# Mutations in a minibinder against a UPF0102 protein

The target was UPF0102 protein UV73_C0011G0003 from the Patescibacteria group.

Target sequence (possibly a single domain of the protein): MKKFNRATGRLAEDMATDALLKNGFKIIQRNYANRYGEIDIIAKDGETVVFIEVKAKTGNRFGTPEEMINRKKLTKIRQMAEIYMSDKNSLCRIDVVAIILNNNKQLVSLSHYRNVY

Starting minibinder: MTAEEARRELRRLRDEDPDAYQAVFEAAFEELSEVARREGLPWTFFGFYHLAGPAYERERARRGQ

Co-folded model of the target and the binder:
């Protein structure tokens, strides 16, 4: 399910950013937008440019990675990545950071799914 | 066609024929994704454009060229 308010989405994105930094990623940009949509986080993992979708949910567990990001959304991220990369030929991948919060907006779990299709 | 020619054609389609753009982009990226997943590796857009040329020709054929 999509996030349903801006404050909860911003909190989850901050949590994802912190987790990425702790794992040695460098943050290039957040909330990159163009006419196709928005990419939540663009980061580097070594030399690889990583396009990151943050999914947040209150209460329950997420299902499979496929249930967290549908094909239409994935295609939009890929198209936005093409525009972002322009003439650069760096290694690229798409990751999902899935965050479950409780009703008090406290972190219940954070899972990082690498190389999502 | 070359990867650079495919890049230029795909960007032209993006503005001039969005349905064709979408079809070519999806077909080429599906092939790229299959290779990347099998190898366990990230991709590059240079590699994507190498696949976009053949995908472009297949879409033209599908449209009755």

All structures, and the direction in which each mutation moved binding, were computed predictions that no measurement confirmed.

1. The first step was L41R, at a binder loop position where leucine made no steady contact with the target. It was predicted to be beneficial and became the baseline. The backbone of Arg41 formed a hydrogen bond to target Tyr117, and binder Arg11 gained a salt bridge with target Glu82. These contacts may have helped, as may placing a charged side chain at a position probably open to water.

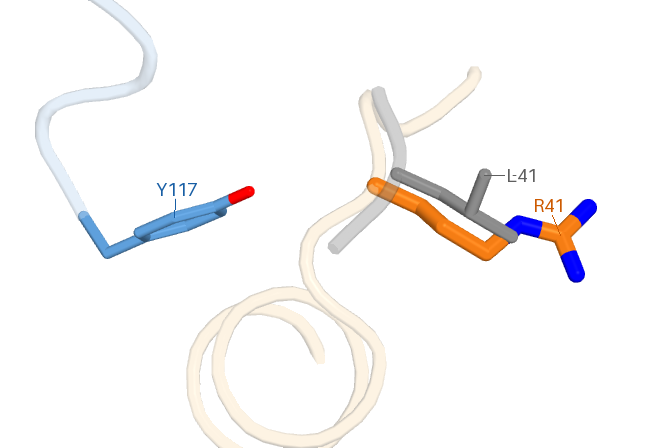
L41R beside target Tyr117, with the old side chain in gray, the new one in orange and the target in blue. Only one of the repeated predictions is pictured each time, with dashes for its possible hydrogen bonds; the discussion ignores those that don't recur across predictions.

2. R41I put a branched hydrophobic residue in place of the arginine whose backbone bonded to target Tyr117. The result was a predicted loss, so Arg41 stayed. Isoleucine kept the hydrogen bond, but the bridge from binder Arg11 to target Glu82 disappeared. The backbone bond alone therefore seemed insufficient to explain why arginine outdid both leucine and isoleucine.

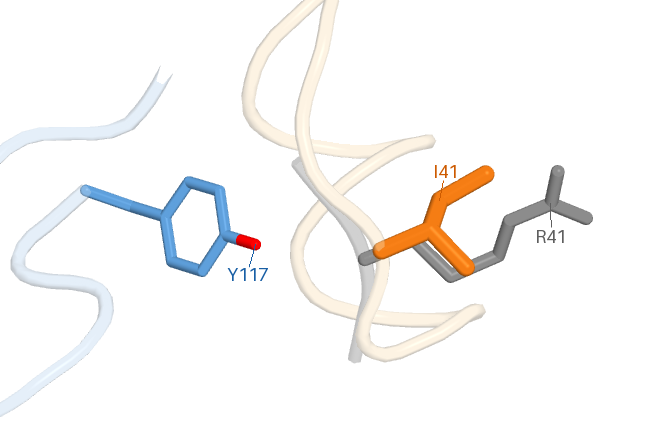
R41I beside target Tyr117.

3. In helix 2 of the binder, F25L replaced a ring that lay against target Arg78, Gln79 and Glu82. The mutation was predicted to be strongly deleterious and was discarded. Leu25 no longer reached Arg78, and hydrogen bonds were lost from binder Arg11 to the target's Ser86 backbone and from binder Gln22 to target Gln79. The broad ring probably covered the carbon stems of the polar side chains beneath it and steadied nearby contacts.

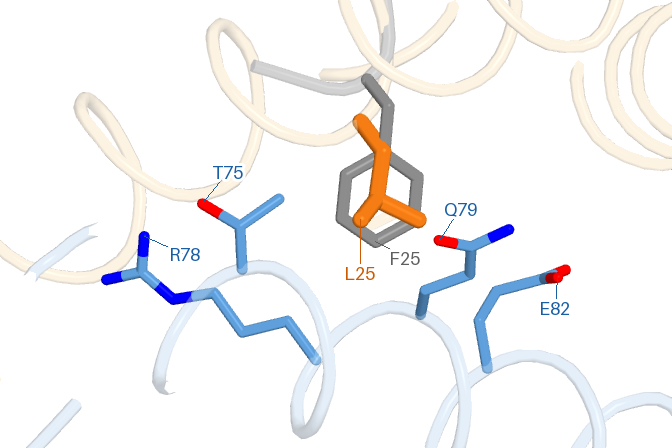
F25L with target Thr75, Arg78, Gln79 and Glu82.

4. F45L made the same exchange in binder helix 3, where Phe45 nestled among target Ala81, Glu82, Met85 and Cys92. A large predicted loss followed, and phenylalanine was retained. Leucine still touched Glu82 and Met85 but fell short of Ala81 and Cys92, suggesting that it left this mostly nonpolar site underfilled.

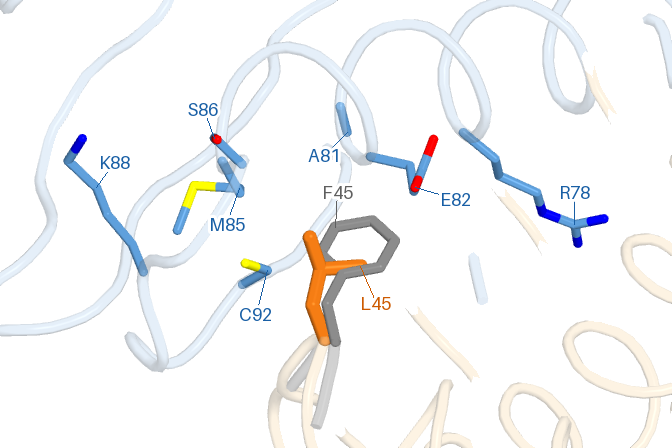
F45L among target residues including Ala81, Glu82, Met85 and Cys92.

5. Binder Pro42, in the loop, rested on target Thr48 and Leu91. Its mutation to tryptophan, P42W, was predicted to be deleterious and was not kept. Trp42 preserved those contacts and extended to target Arg93 and Asn115, while binder Thr44 gained packing and a hydrogen bond with target Asn89. The added contacts did not explain the outcome; accommodating the bulky, rigid indole may have carried a cost.

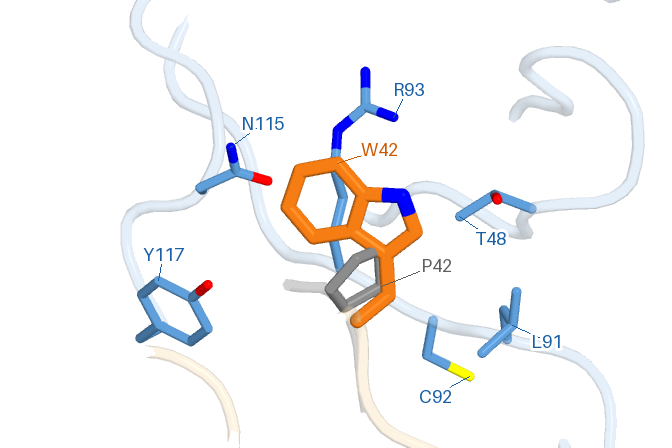
P42W with target Thr48, Leu91, Arg93 and Asn115.

6. F29D introduced an acid into binder helix 2, where Phe29 leaned on target Arg78. It was set aside after a large predicted loss. Asp29 formed a salt bridge with Arg78 and a hydrogen bond to target Thr75, but the binder shifted. Its Arg7 found new bonds to the target backbone, while its Arg11, Asp15 and Arg37 lost their interactions with target Glu82, Arg35 and Tyr117, respectively. Pairing with the charge of Arg78 was apparently a poor substitute for covering it with a ring.

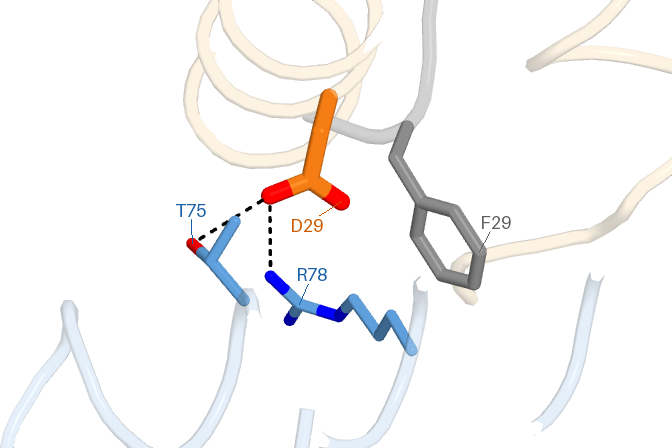
F29D with target Thr75 and Arg78.

7. In binder helix 1, D15M replaced an aspartate that formed a salt bridge with target Arg35. The step was predicted to be neutral, and the baseline kept Asp15. Methionine found no lasting partner, and the bridge between binder Arg11 and target Glu82 also lapsed. These ion pairs seemed to contribute little on balance, as is common where water competes for surface charges.

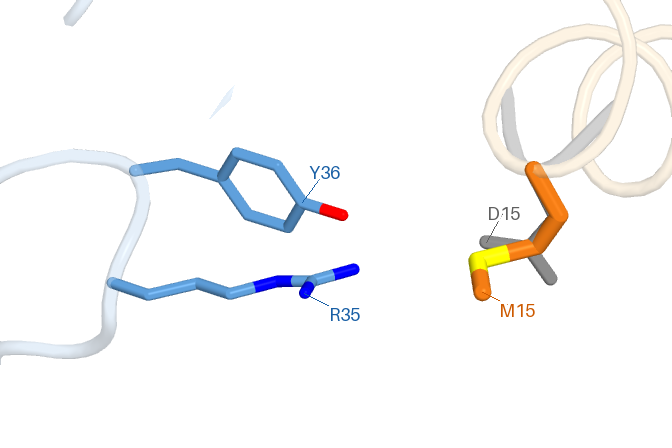
D15M near target Arg35 and Tyr36.

8. S33D altered a serine in binder helix 2 that only grazed target Arg78 and Tyr117. It was predicted to be strongly deleterious and went no further. Asp33 paired with Arg78 and pressed against Tyr117, but that tyrosine lost its contact with binder Arg37 and its hydrogen bond with the binder's Arg41 backbone. Binder Arg11 also lost its bridge to target Glu82. The carboxylate probably disturbed the arrangement around Tyr117 and may have been costly to strip of water.

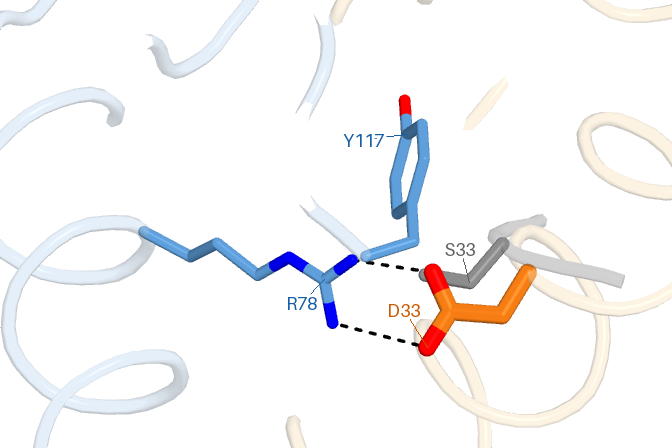
S33D with target Arg78 and Tyr117.

9. G40F added a ring to the binder loop at a glycine that had only marginal contact with target Tyr117. The outcome was a predicted loss, leaving Gly40 in place. Phe40 made no steady target contact, although binder Thr44 settled against target Asn89. Glycine can adopt backbone angles that strain other residues, and the loop may have relied on that freedom.

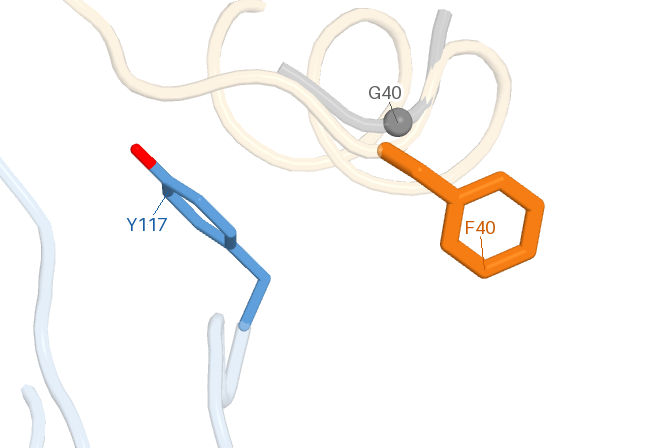
G40F near target Tyr117.

10. Leu10 in binder helix 1 lightly brushed target Glu82, and L10D made it acidic. This brought a large predicted loss and was dropped. Asp10 placed its negative charge close to that of Glu82. Despite some new packing elsewhere, binder Arg11, Asp15 and Gln22 lost their polar links to target Glu82, Arg35 and Gln79, respectively. Repulsion was a likely cause, perhaps compounded by poorer packing within the binder.

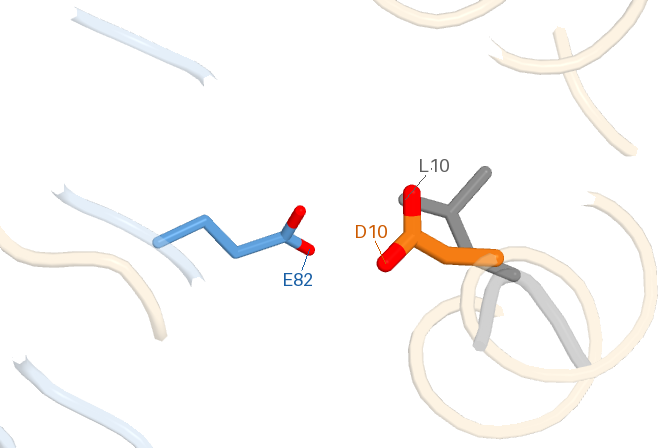
L10D beside target Glu82.

11. P42M returned to the binder proline that sat on target Thr48 and Leu91. The mutation was predicted to be neutral, and proline remained. Met42 held those contacts and also reached target Arg93, while binder Thr44 gained a hydrogen bond to target Asn89. Taken with step 5, this suggested that the site tolerated a flexible chain better than a bulky ring, with no net reward for extra contact.

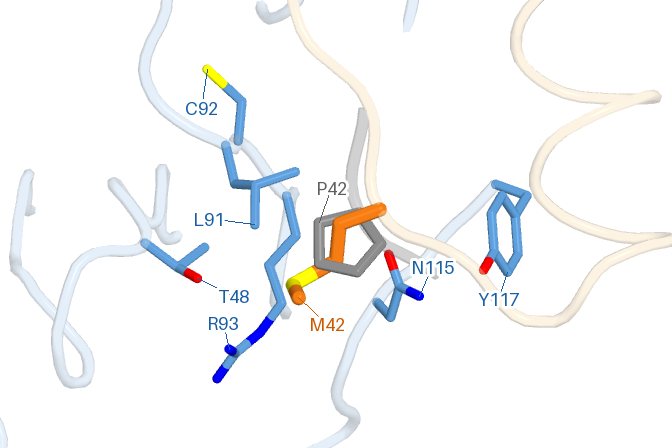
P42M with target Thr48, Leu91 and Arg93.

12. F45V shortened the binder side chain lodged against target Ala81, Glu82, Met85 and Cys92. The predicted loss was large, and the baseline stood. Valine touched only Met85. Binder Phe48 came into contact with Glu82, while binder Arg11 lost its bridge to that residue and gave way to binder Arg7 at the target's Ser86 backbone. As with leucine, a smaller aliphatic group seemed unable to fill the space occupied by the ring.

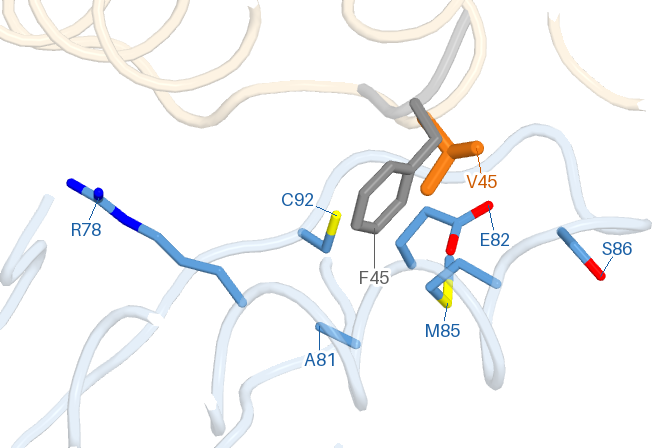
F45V among target residues including Ala81, Glu82, Met85 and Cys92.

13. F29L exchanged the binder ring lying on target Arg78 for an aliphatic side chain. It was predicted to be strongly deleterious and was not adopted. The variant could not be placed reliably on the target, so its contacts offered no explanation, and any role for the missing ring remained conjecture.

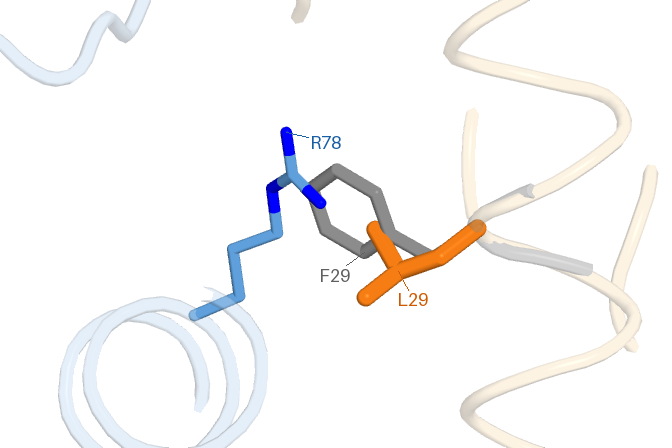
F29L with target Arg78.

14. Arg37 in binder helix 2 lay against target Tyr117, and R37M removed its charge while keeping a long side chain. A predicted loss left arginine in the baseline. Met37 still touched Tyr117, so the contacts did not account for the difference. An attraction between the arginine's positive charge and the aromatic ring was one possibility.

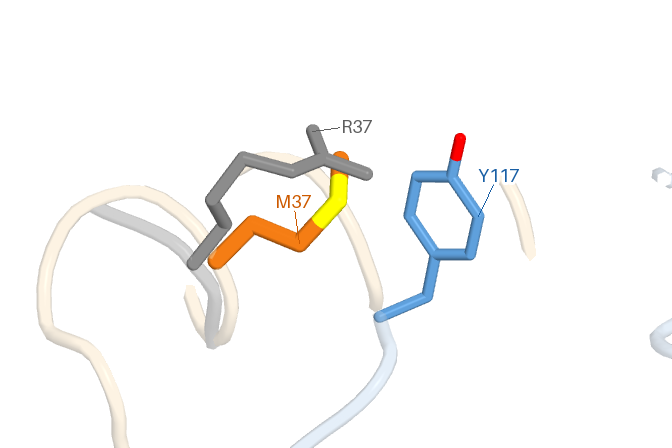
R37M beside target Tyr117.

15. P18E placed a glutamate early in binder helix 2, where proline had no persistent target contact. This step was predicted to be beneficial and joined L41R in the baseline. Glu18 formed a salt bridge with target Arg35 and a hydrogen bond to target Tyr36, and the backbone of binder Arg14 gained a hydrogen bond to Arg35. The acid probably secured this target loop and may have offset the repulsion between those neighbouring arginines.

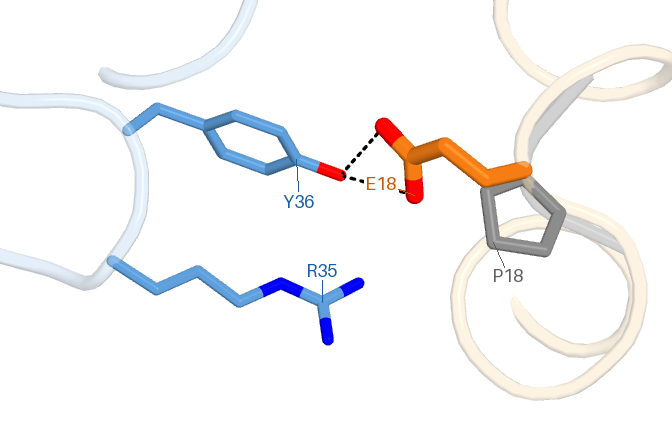
P18E with target Arg35 and Tyr36.

16. E30R reversed the charge of a residue in binder helix 2 that formed salt bridges with target Arg71 and Arg78. Against the new baseline it was predicted to be deleterious, and Glu30 was kept. Arg30 had no steady partner. Binder Ser33 gained a hydrogen bond to Arg78, while binder Arg11 lost its bridge to target Glu82. The likeliest reason was the loss of a complementary charge opposite this basic patch.

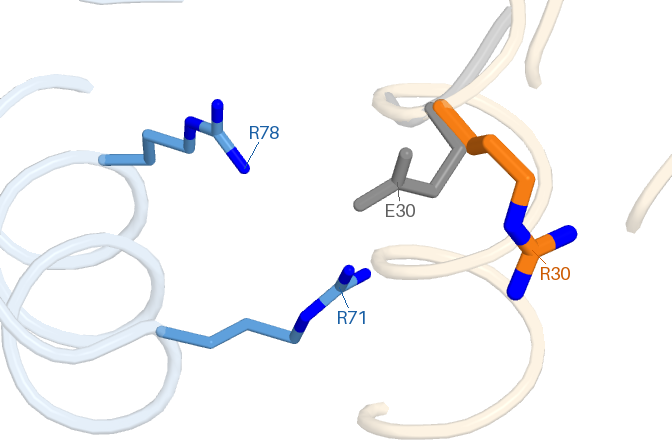
E30R near target Arg71 and Arg78.

17. E18Y replaced the binder glutamate that paired with target Arg35 and hydrogen-bonded to target Tyr36. The predicted effect was neutral, so Glu18 remained. Tyr18 lay against Tyr36 without the polar bonds. Binder Arg14 lost its backbone bond to Arg35, but also the close approach of their like charges. Aromatic packing and reduced repulsion may have balanced what was given up.

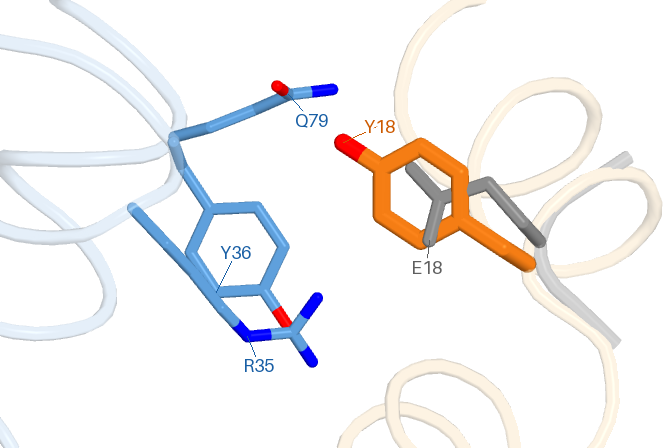
E18Y with target Arg35, Tyr36 and Gln79.

18. W43F changed a binder loop residue that lay across target strand residues Cys92, Arg93 and Ile94 and shared a backbone-to-backbone hydrogen bond with Cys92. It gave a predicted loss and was not carried forward. Phe43 preserved the hydrogen bond and the packing on Cys92 and Arg93, but missed Ile94. The longer reach of the indole probably mattered here.

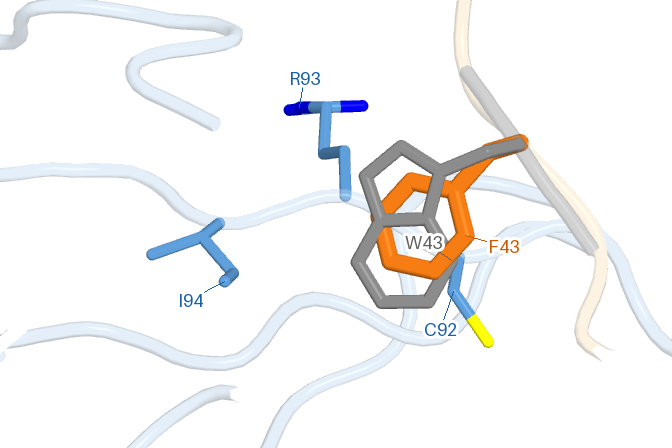
W43F along target Cys92, Arg93 and Ile94.

19. F29L was tried again, now with Glu18 in the binder, replacing the ring that rested on target Arg78. Once more the predicted loss was large, and Phe29 stayed. This time Leu29 was modelled against target Thr75 and Arg78, and binder Trp43 also touched Arg78. These contacts did not explain the loss, but the results with both leucine and aspartate suggested that the arginine favored a flat aromatic face, perhaps through a cation–π interaction.

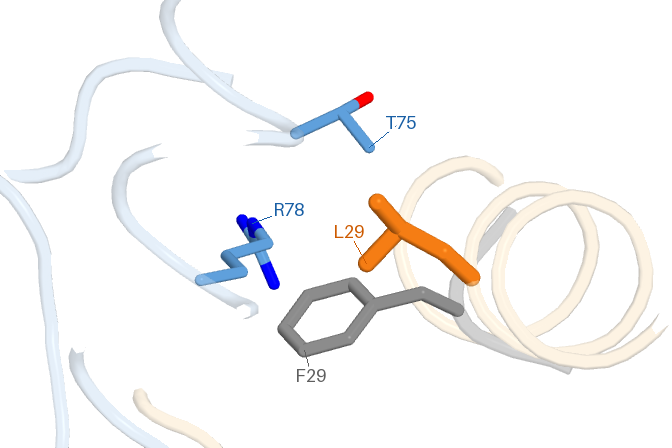
F29L with target Thr75 and Arg78.

The best design was the baseline set at step 15. It carried L41R and P18E, which together gave a large predicted gain over the start, and its interface was modelled with confidence.

Final minibinder: MTAEEARRELRRLRDEDEDAYQAVFEAAFEELSEVARREGRPWTFFGFYHLAGPAYERERARRGQ

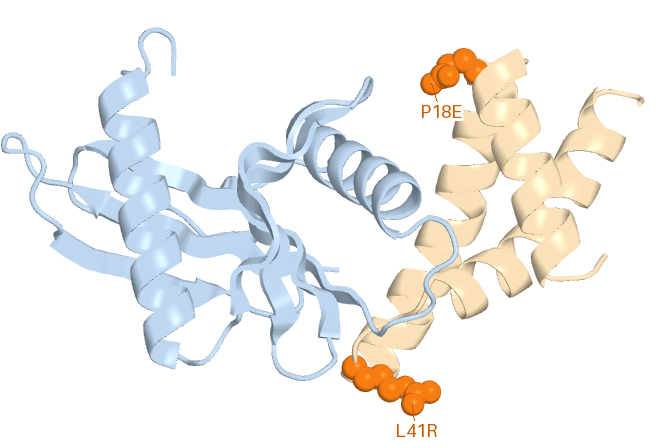
The whole final complex, with the target in pale blue, the binder in pale orange and the side chains from L41R and P18E as orange spheres.

The predictions favored a binder that met this target with aromatic side chains. Binder Phe25 and Phe29 covered the target helix around Arg78, binder Phe45 filled the site formed by target Ala81, Glu82, Met85 and Cys92, and binder Trp43 reached along the target strand to Ile94. Every replacement tried for those phenylalanines brought a large predicted loss, and trimming the tryptophan brought a more moderate one.

Around these rings, the predictions favored an acid at binder position 30, facing target Arg71 and Arg78, and either glutamate or tyrosine at binder position 18, beside target Tyr36. Near target Tyr117 they preferred Ser33, Arg37, Gly40 and Arg41 in the binder. Binder positions 15 and 42 tolerated methionine without benefit. The binder mutations to avoid, on these predictions, were smaller replacements for the interface rings, large aromatics at loop positions 40 and 42, a positive charge at 30, an acid at 10 next to target Glu82, and acids at 29 or 33, even though these could form salt bridges with target Arg78.